The target is 8-oxo-dGTP diphosphatase from Lachnospiraceae.

Target sequence: MYVNEMTELMNICMIYDNHGNVLLQNRRKKNWAGVAFPGGHVEKGEALVPSVIREIKEETGLDIREVKLCGVKEWFRDGVRCMVFFYKTSCFSGTLQSSEEGEVFWAPIDKISEYPLAKDFEKNLELFHSEEISELFYEAGEKHILKKY

Starting nanobody, numbered sequentially along the chain: QVQLQESGGGLVQAGGSLRLSCAASGRTSSIAAMGWFRQAPGKEREFVAAIVRIMDYTKYVDSVKGRFTISRDNSKNTVYLEMNSLKPEDTAVYYCGAAQLYSEASLNPNAYAYWGQGTQVTVSS

Computed backbone of the complex, before any changes:
Amino acid sequence: MYVNEMTELMNICMIYDNHGNVLLQNRRKKNWAGVAFPGGHVEKGEALVPSVIREIKEETGLDIREVKLCGVKEWFRDGVRCMVFFYKTSCFSGTLQSSEEGEVFWAPIDKISEYPLAKDFEKNLELFHSEEISELFYEAGEKHILKKY
Amino acid sequence: QVQLQESGGGLVQAGGSLRLSCAASGRTSSIAAMGWFRQAPGKEREFVAAIVRIMDYTKYVDSVKGRFTISRDNSKNTVYLEMNSLKPEDTAVYYCGAAQLYSEASLNPNAYAYWGQGTQVTVSS
């Protein structure tokens, strides 16, 4: 017998150009401290790719295409499996517009440490550049031990 | 624990071409950038080229722009340096380096955590 599991599904997208820049967001709310990639929640019944396209349009004004799933990050909170799907793309159009979620801006990847990055931001970058791992899994419990698959 | 192995060095006449390879093994998922440096006898190790792994963003020292091309093959964890129009002053031991942070993909060799053993390139006049 299978047991259903409560989940919270989220996404982020690394949008990049041909000049070494990535699009970052300085979120207004303290739920995610620091600068991170834009993204949000998958709505009930919503497919994953349409979700990330919708979130990026809402938060940045950009229309993205040809998104690639790079991996997943998972942890547990109050009995809920939280999952963030990591996407990347260089195919975008439109005019950049910040939203109520926070200011969005382009930044050079090789100067990324000059920003007040969200916790584990640089560790999370492994999902975008590795061909060997596709999952960052934080075990339930007080130690939050990280496993990579 | 990342191991880097260079290959492709050799002797070539001025105006010729060589292709260097650097294969990474071990815990390669932690590598954010890879670069090539060179050291001539009696000189300090100098930056040649670097490539960030997350995207095809490259940097070059001015003296090799238009002549050298850095590239990568993600399926093999290998970085290449295609060297064309070689000059006697390109003669050096070429070293492959790997950095674990994107901000460390810099001109300073002290920012690179891992190094290969080097491969000799000799350009005769």

All structures here are computer models, and all binding effects are predicted from them rather than measured.

## Candidate 1: T28I

T28I replaces a CDR1 threonine that hydrogen-bonds to target E132. Predicted binding is essentially unchanged. The isoleucine rests against E132, while binder R53 gains a salt bridge to that glutamate, perhaps offsetting the lost bond. The starting nanobody remains the working design.

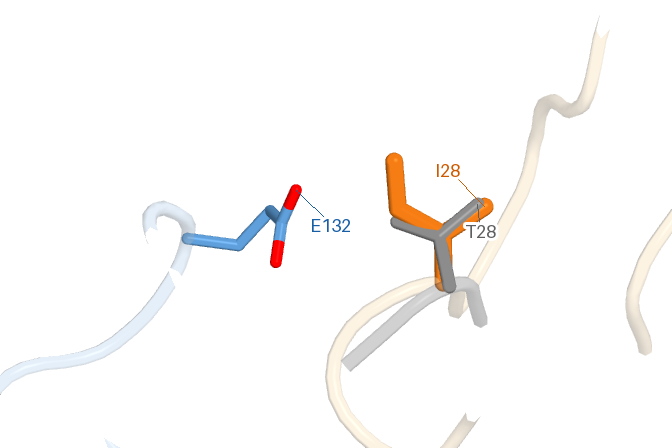
T28I beside target E132, with the old side chain gray, the new one orange and the target blue. In every panel, a dashed line is a polar contact in that particular model; only those that persist from model to model count as bonds in the text.

## Candidate 2: S30R/Y57S

S30R/Y57S changes a CDR1 serine that grazes target E126 and H129, and a CDR2 tyrosine lying against target H19 and G20. The modelled interaction gets weaker. R30 sits near target K148, and S57 hardly reaches G20. Repulsion between positive charges, lost aromatic packing or both could be responsible.

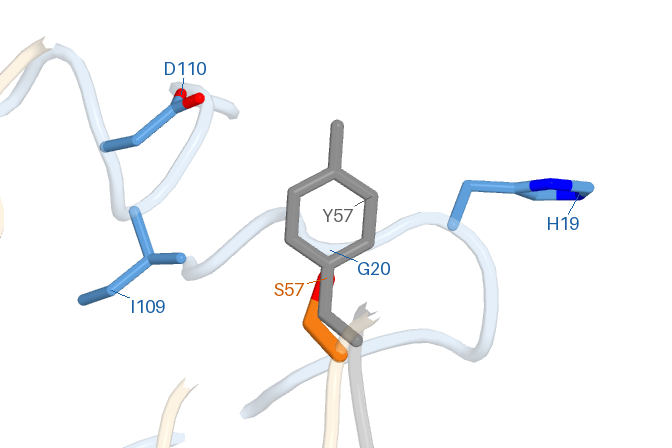
Y57S with target H19, G20, I109 and D110.

## Candidate 3: S29D/S30L/A32G

In CDR1, S29 hydrogen-bonds to target E126 and, through its backbone, to target H129, which binder S30 and A32 brush. S29D/S30L/A32G is predicted to impair binding severely. D29 forms a salt bridge with target K148 but lies against the negative E126. L30 and G32 make no lasting contact, and binder T28 and I31 lose their hydrogen bonds. Charge repulsion and a more flexible loop may both contribute.

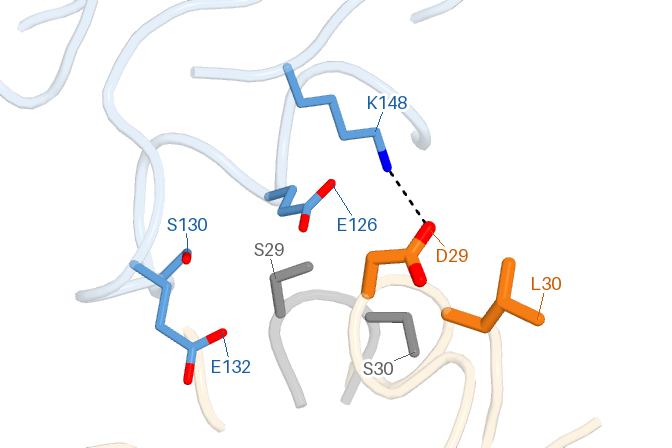
S29D/S30L with target E126, S130, E132 and K148.

## Candidate 4: A32Q

A32Q enlarges the alanine that lightly touches target H129. This swap alone is predicted to destabilize the complex greatly. The model finds no reliable binding arrangement, so new contacts cannot be read, though there may be too little room for glutamine.

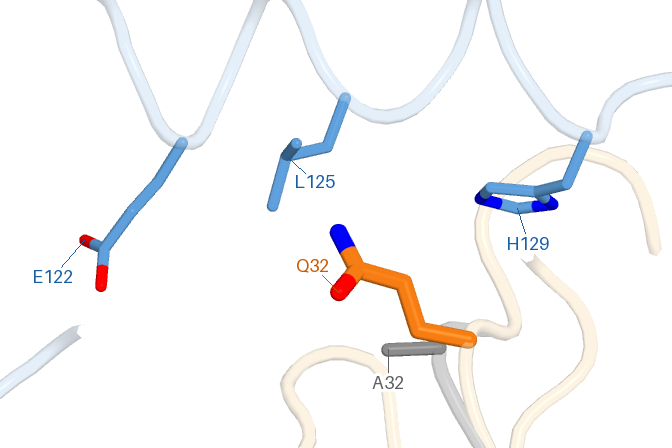
A32Q with target E122, L125 and H129.

## Candidate 5: R53Y/I54W/S103R

Binder R53 hydrogen-bonds to the backbone of target H129, I54 nestles among target M14, L125, F128 and H129, and S103 hydrogen-bonds to target S113. R53Y/I54W/S103R is predicted to weaken binding. W54 keeps the old packing, reaches target I109 and makes a backbone hydrogen bond to target K88. However, Y53 and R103 disengage, and CDR1 loses hydrogen bonds. These losses plausibly outweigh the gains, which include a salt bridge from binder R27 to target E132.

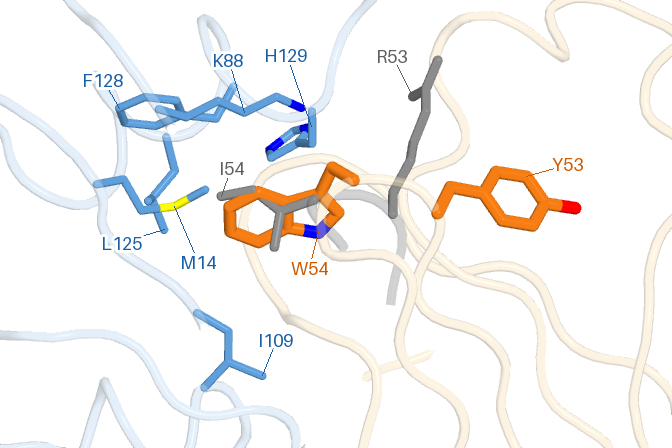
R53Y/I54W with target M14, K88, I109, L125, F128 and H129.

## Candidate 6: I31L/M34I/M55I

The backbone of binder I31 bonds to target H129, M34 has no stable target contact, and M55 lies against target Y16, G20 and I109. With I31L/M34I/M55I, the modelled interaction stays about as strong. I55 adds target M14 to its neighbours, while hydrogen bonds from binder positions 28, 29, 31 and 103 drop away. Extra packing may balance the polar losses.

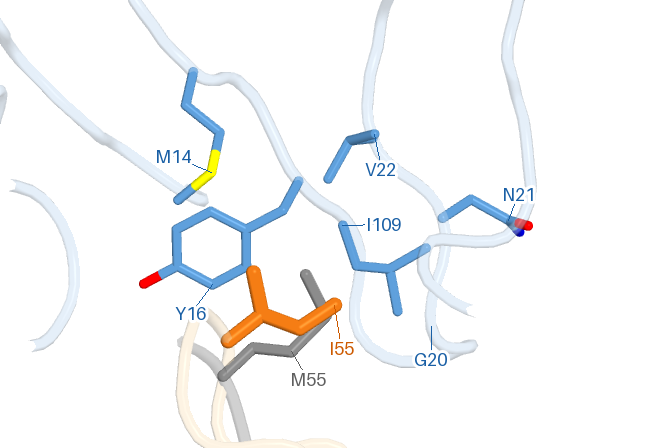
M55I with target M14, Y16, G20, N21, V22 and I109.

## Candidate 7: L107S

L107S alters a CDR3 leucine with no lasting hold on the target. It is predicted to leave binding much the same, probably because serine stays out of contact too. Binder T28 and S103 lose their hydrogen bonds, which suggests that these are dispensable.

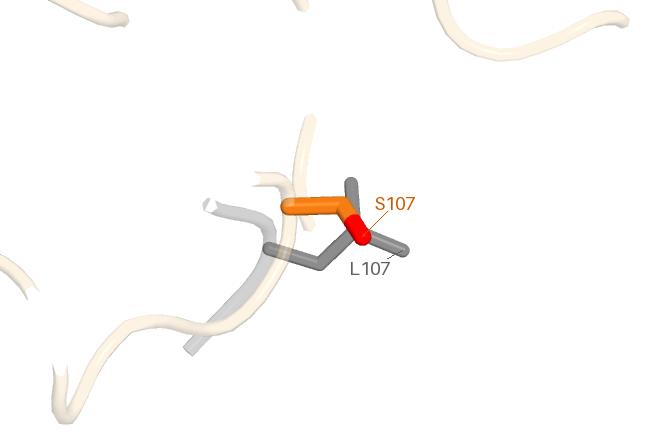
L107S, with no target residue near enough to draw.

## Candidate 8: I31L/M55I

I31L/M55I revisits the residues that bond to target H129 and cover target Y16, G20 and I109, this time keeping binder M34. Predicted stability hardly moves. Again L31 only skims H129 and I55 reaches target M14, so M34I appears to have mattered little in candidate 6. Neither swap is kept.

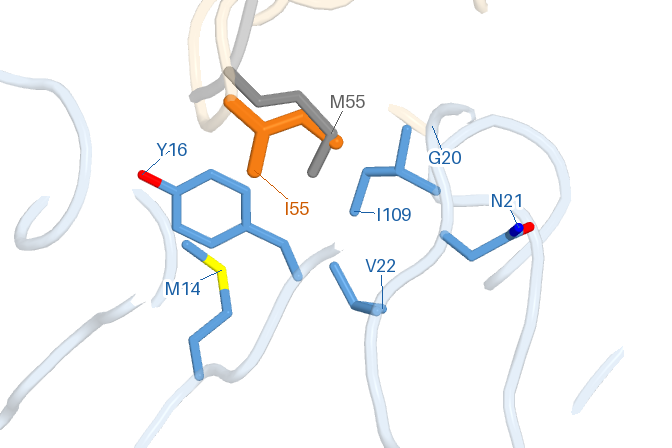
M55I among target M14, Y16, G20, N21, V22 and I109.

## Candidate 9: S29L/M55Q/Y57S

S29L/M55Q/Y57S replaces the serine bonded to target E126 and H129, along with the CDR2 residues covering target Y16, H19, G20 and I109. The modelled interaction gets far weaker, and the nanobody cannot be placed with confidence. Removing a hydroxyl from a polar site while putting polar groups on a largely nonpolar patch is a plausible cause.

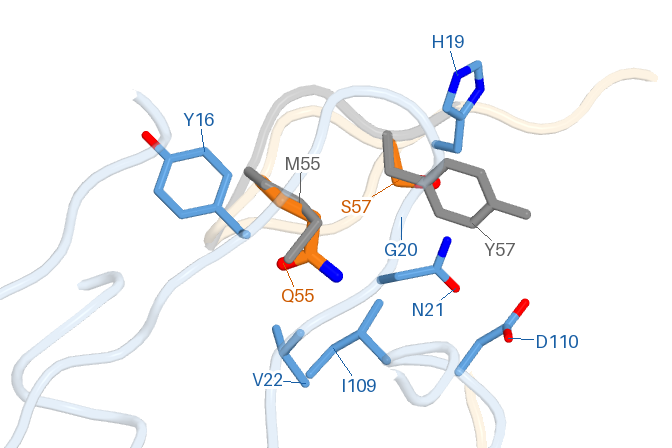
M55Q/Y57S laid onto the earlier design's pose, with target Y16, H19, G20, N21, V22, I109 and D110.

## Candidate 10: I54A/M55I

In CDR2, I54 contacts target M14, L125, F128 and H129, and M55 contacts target Y16, G20 and I109. I54A/M55I is predicted to improve binding and becomes the working design.

A54 still meets F128 and H129, and its backbone hydrogen-bonds to target K88, while I55 takes over the contact with M14. Binder S29 gains a backbone bond to target E132, and binder S103 loses its bond to target S113. M55I brought no net gain alongside I31L, so the smaller residue at 54, alone or paired with I55, may let the loop seat better.

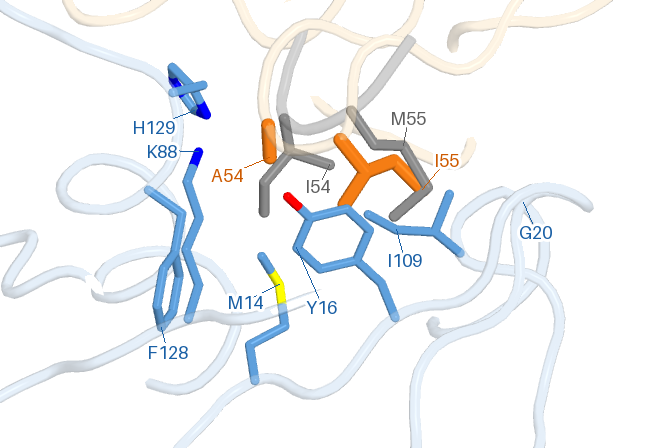
I54A/M55I with target M14, Y16, G20, K88, I109, F128 and H129.

## Candidate 11: S29G/K59R/S103G

Binder S29 now bonds to target E126, H129 and E132, K59 forms a salt bridge with target D110, and S103 skims target D110 and S113. S29G/K59R/S103G is predicted to destabilize the complex and is dropped. R59 preserves the salt bridge and G103 stays peripheral, but G29 retains only the backbone bond to H129. Losing that serine is a likely cause, though it is not tested alone.

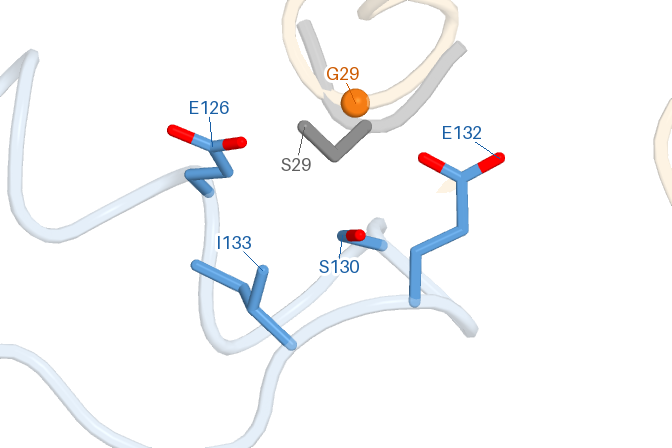
S29G with target E126, S130, E132 and I133.

## Candidate 12: A32L/A105P

Binder A32 and A105 make glancing contact with target H129 and D110, respectively. A32L/A105P is predicted to impair binding, so the working design stands. Both new residues remain marginal, but binder Y102 loses its hydrogen bond and packing with H129. Either leucine's bulk or proline's rigidity could be displacing CDR3.

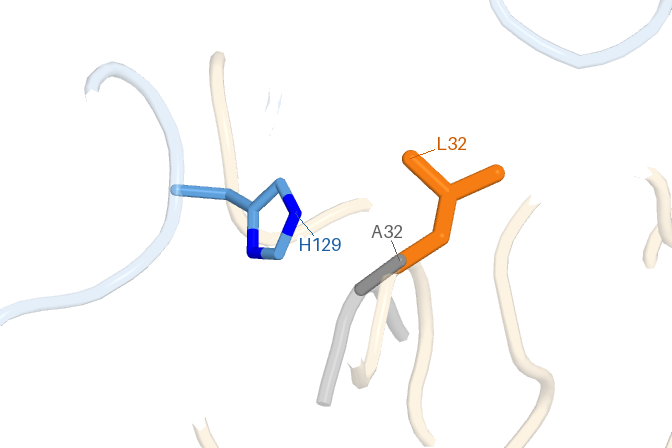
A32L beside target H129.

## Candidate 13: V52I/A99R/E104G

V52I/A99R/E104G changes a CDR2 valine resting on target I109 and CDR3 residues with no steady target partner. The modelled interaction gets stronger, and all three swaps enter the working design.

I52 stays on I109, R99 forms a salt bridge with target D110, and G104 just brushes that aspartate. Binder I31 gives up its backbone bond to target H129. Adding a positive charge and removing a negative one probably suits the acidic D110, although no single swap can be credited.

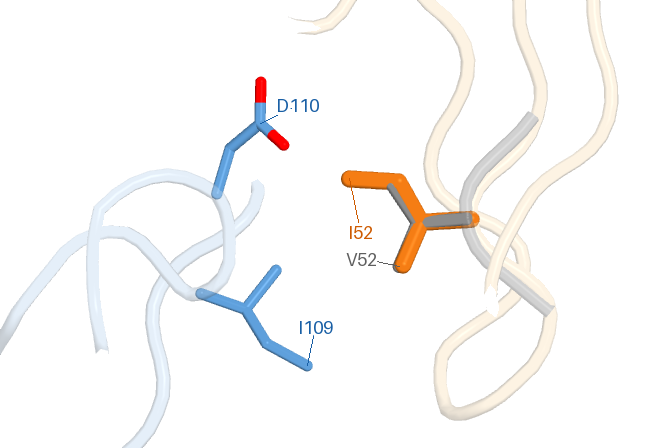
V52I with target I109 and D110.

## Candidate 14: T28D

T28D puts a negative charge in place of the threonine hydrogen-bonded to target E132. It is predicted to strengthen binding and is carried forward.

D28 scarcely touches E132, and contacts shift around it. Binder S29 gains a hydrogen bond to target K148, A32 settles against target H129, and L101 meets target I109. Meanwhile, binder S29 and N77 lose bonds to E132, and R53 loses its bond to H129. The benefit seems indirect, perhaps because aspartate avoids the glutamate and nudges the nanobody into a better fit.

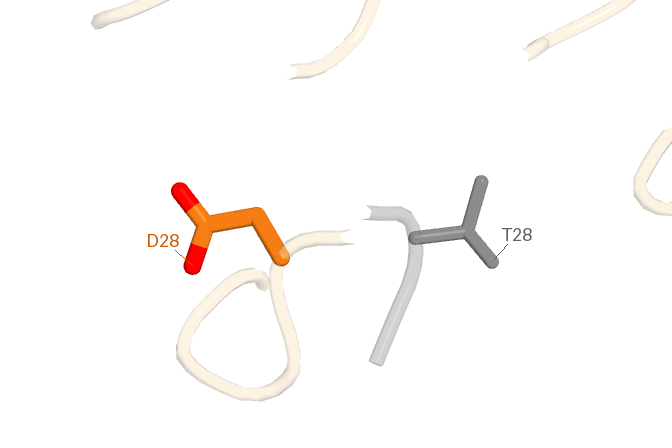
T28D with the old binder laid onto the new pose and no target residue near enough to draw.

## Candidate 15: I55L/Y57H/L101V

Binder I55 touches target Y16, G20 and I109, Y57 hydrogen-bonds to the backbone of target H19, and L101 sits among target I109, I112 and L125. I55L/Y57H/L101V is predicted to weaken binding sharply and is discarded. L55 additionally reaches target M14 and V22, but H57 packs without the hydrogen bond, and V101 loses touch with the target. Valine may be too short for that hydrophobic patch, though the other swaps could share the blame.

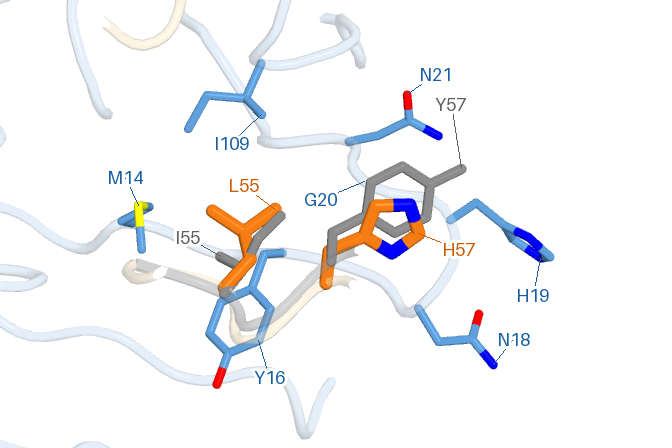
I55L/Y57H with target M14, Y16, N18, H19, G20, N21 and I109.

## Candidate 16: I52T/G104N

Binder I52 presses against target I109 and D110, while G104 grazes target D110 and S113. With I52T/G104N the modelled interaction gets much weaker, and the working design is retained. T52 keeps the same neighbours, and N104 adds a backbone bond to D110 and contact with target E114. Elsewhere, binder Y57 and S106 lose hydrogen bonds, and L101 leaves I109. The contacts do not clearly explain so large a drop, but threonine's polarity beside I109 or the loss of glycine's flexibility may matter.

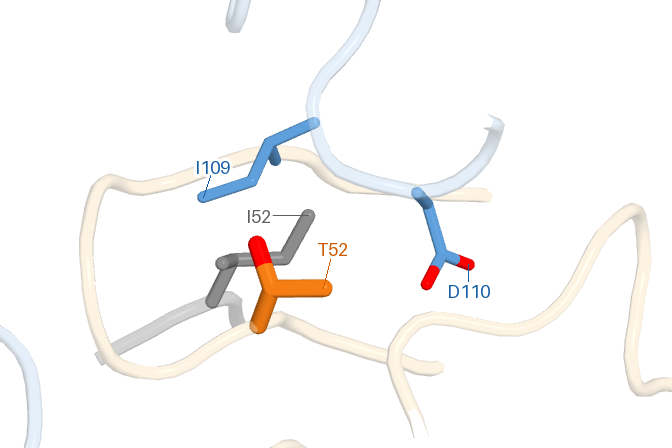
I52T with target I109 and D110.

## The resulting design

Candidate 14 is the best overall. It carries T28D/V52I/I54A/M55I/A99R/E104G and is predicted to bind far better than the starting nanobody, with a confidently modelled interface.

Final sequence: QVQLQESGGGLVQAGGSLRLSCAASGRDSSIAAMGWFRQAPGKEREFVAAIIRAIDYTKYVDSVKGRFTISRDNSKNTVYLEMNSLKPEDTAVYYCGARQLYSGASLNPNAYAYWGQGTQVTVSS

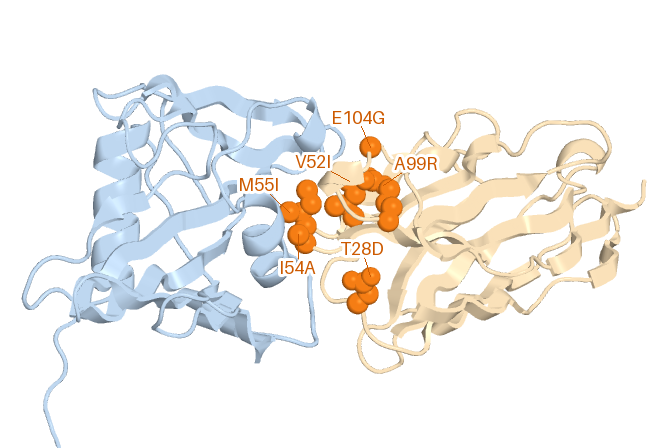
The final complex, with the target pale blue, the binder pale orange and side chains that differ from the start as orange spheres.

The predictions favor a hydrophobic centre around target I109, supplied by binder I52, I55 and L101. Beside it, they favor a small residue at binder position 54 against target F128 and H129, and tyrosine at 57 over target H19 and G20.

Polar contacts surround this centre. Target D110 pairs with the positive binder residues K59 and R99 and hydrogen-bonds to S106, with glycine favored nearby at 104. Target E131 engages framework R72 and N74. In CDR1, the favored arrangement has serine at 29 bonding to target E126, H129 and K148, alanine at 32 against H129, and aspartate at 28 apparently helping indirectly.

The clearest thing to avoid is glutamine at binder position 32, and probably other bulky residues there. Less certainly, because the swaps came in groups, the predictions disfavor replacing S29, shortening Y57 or L101, and putting polar side chains at 52 or 55.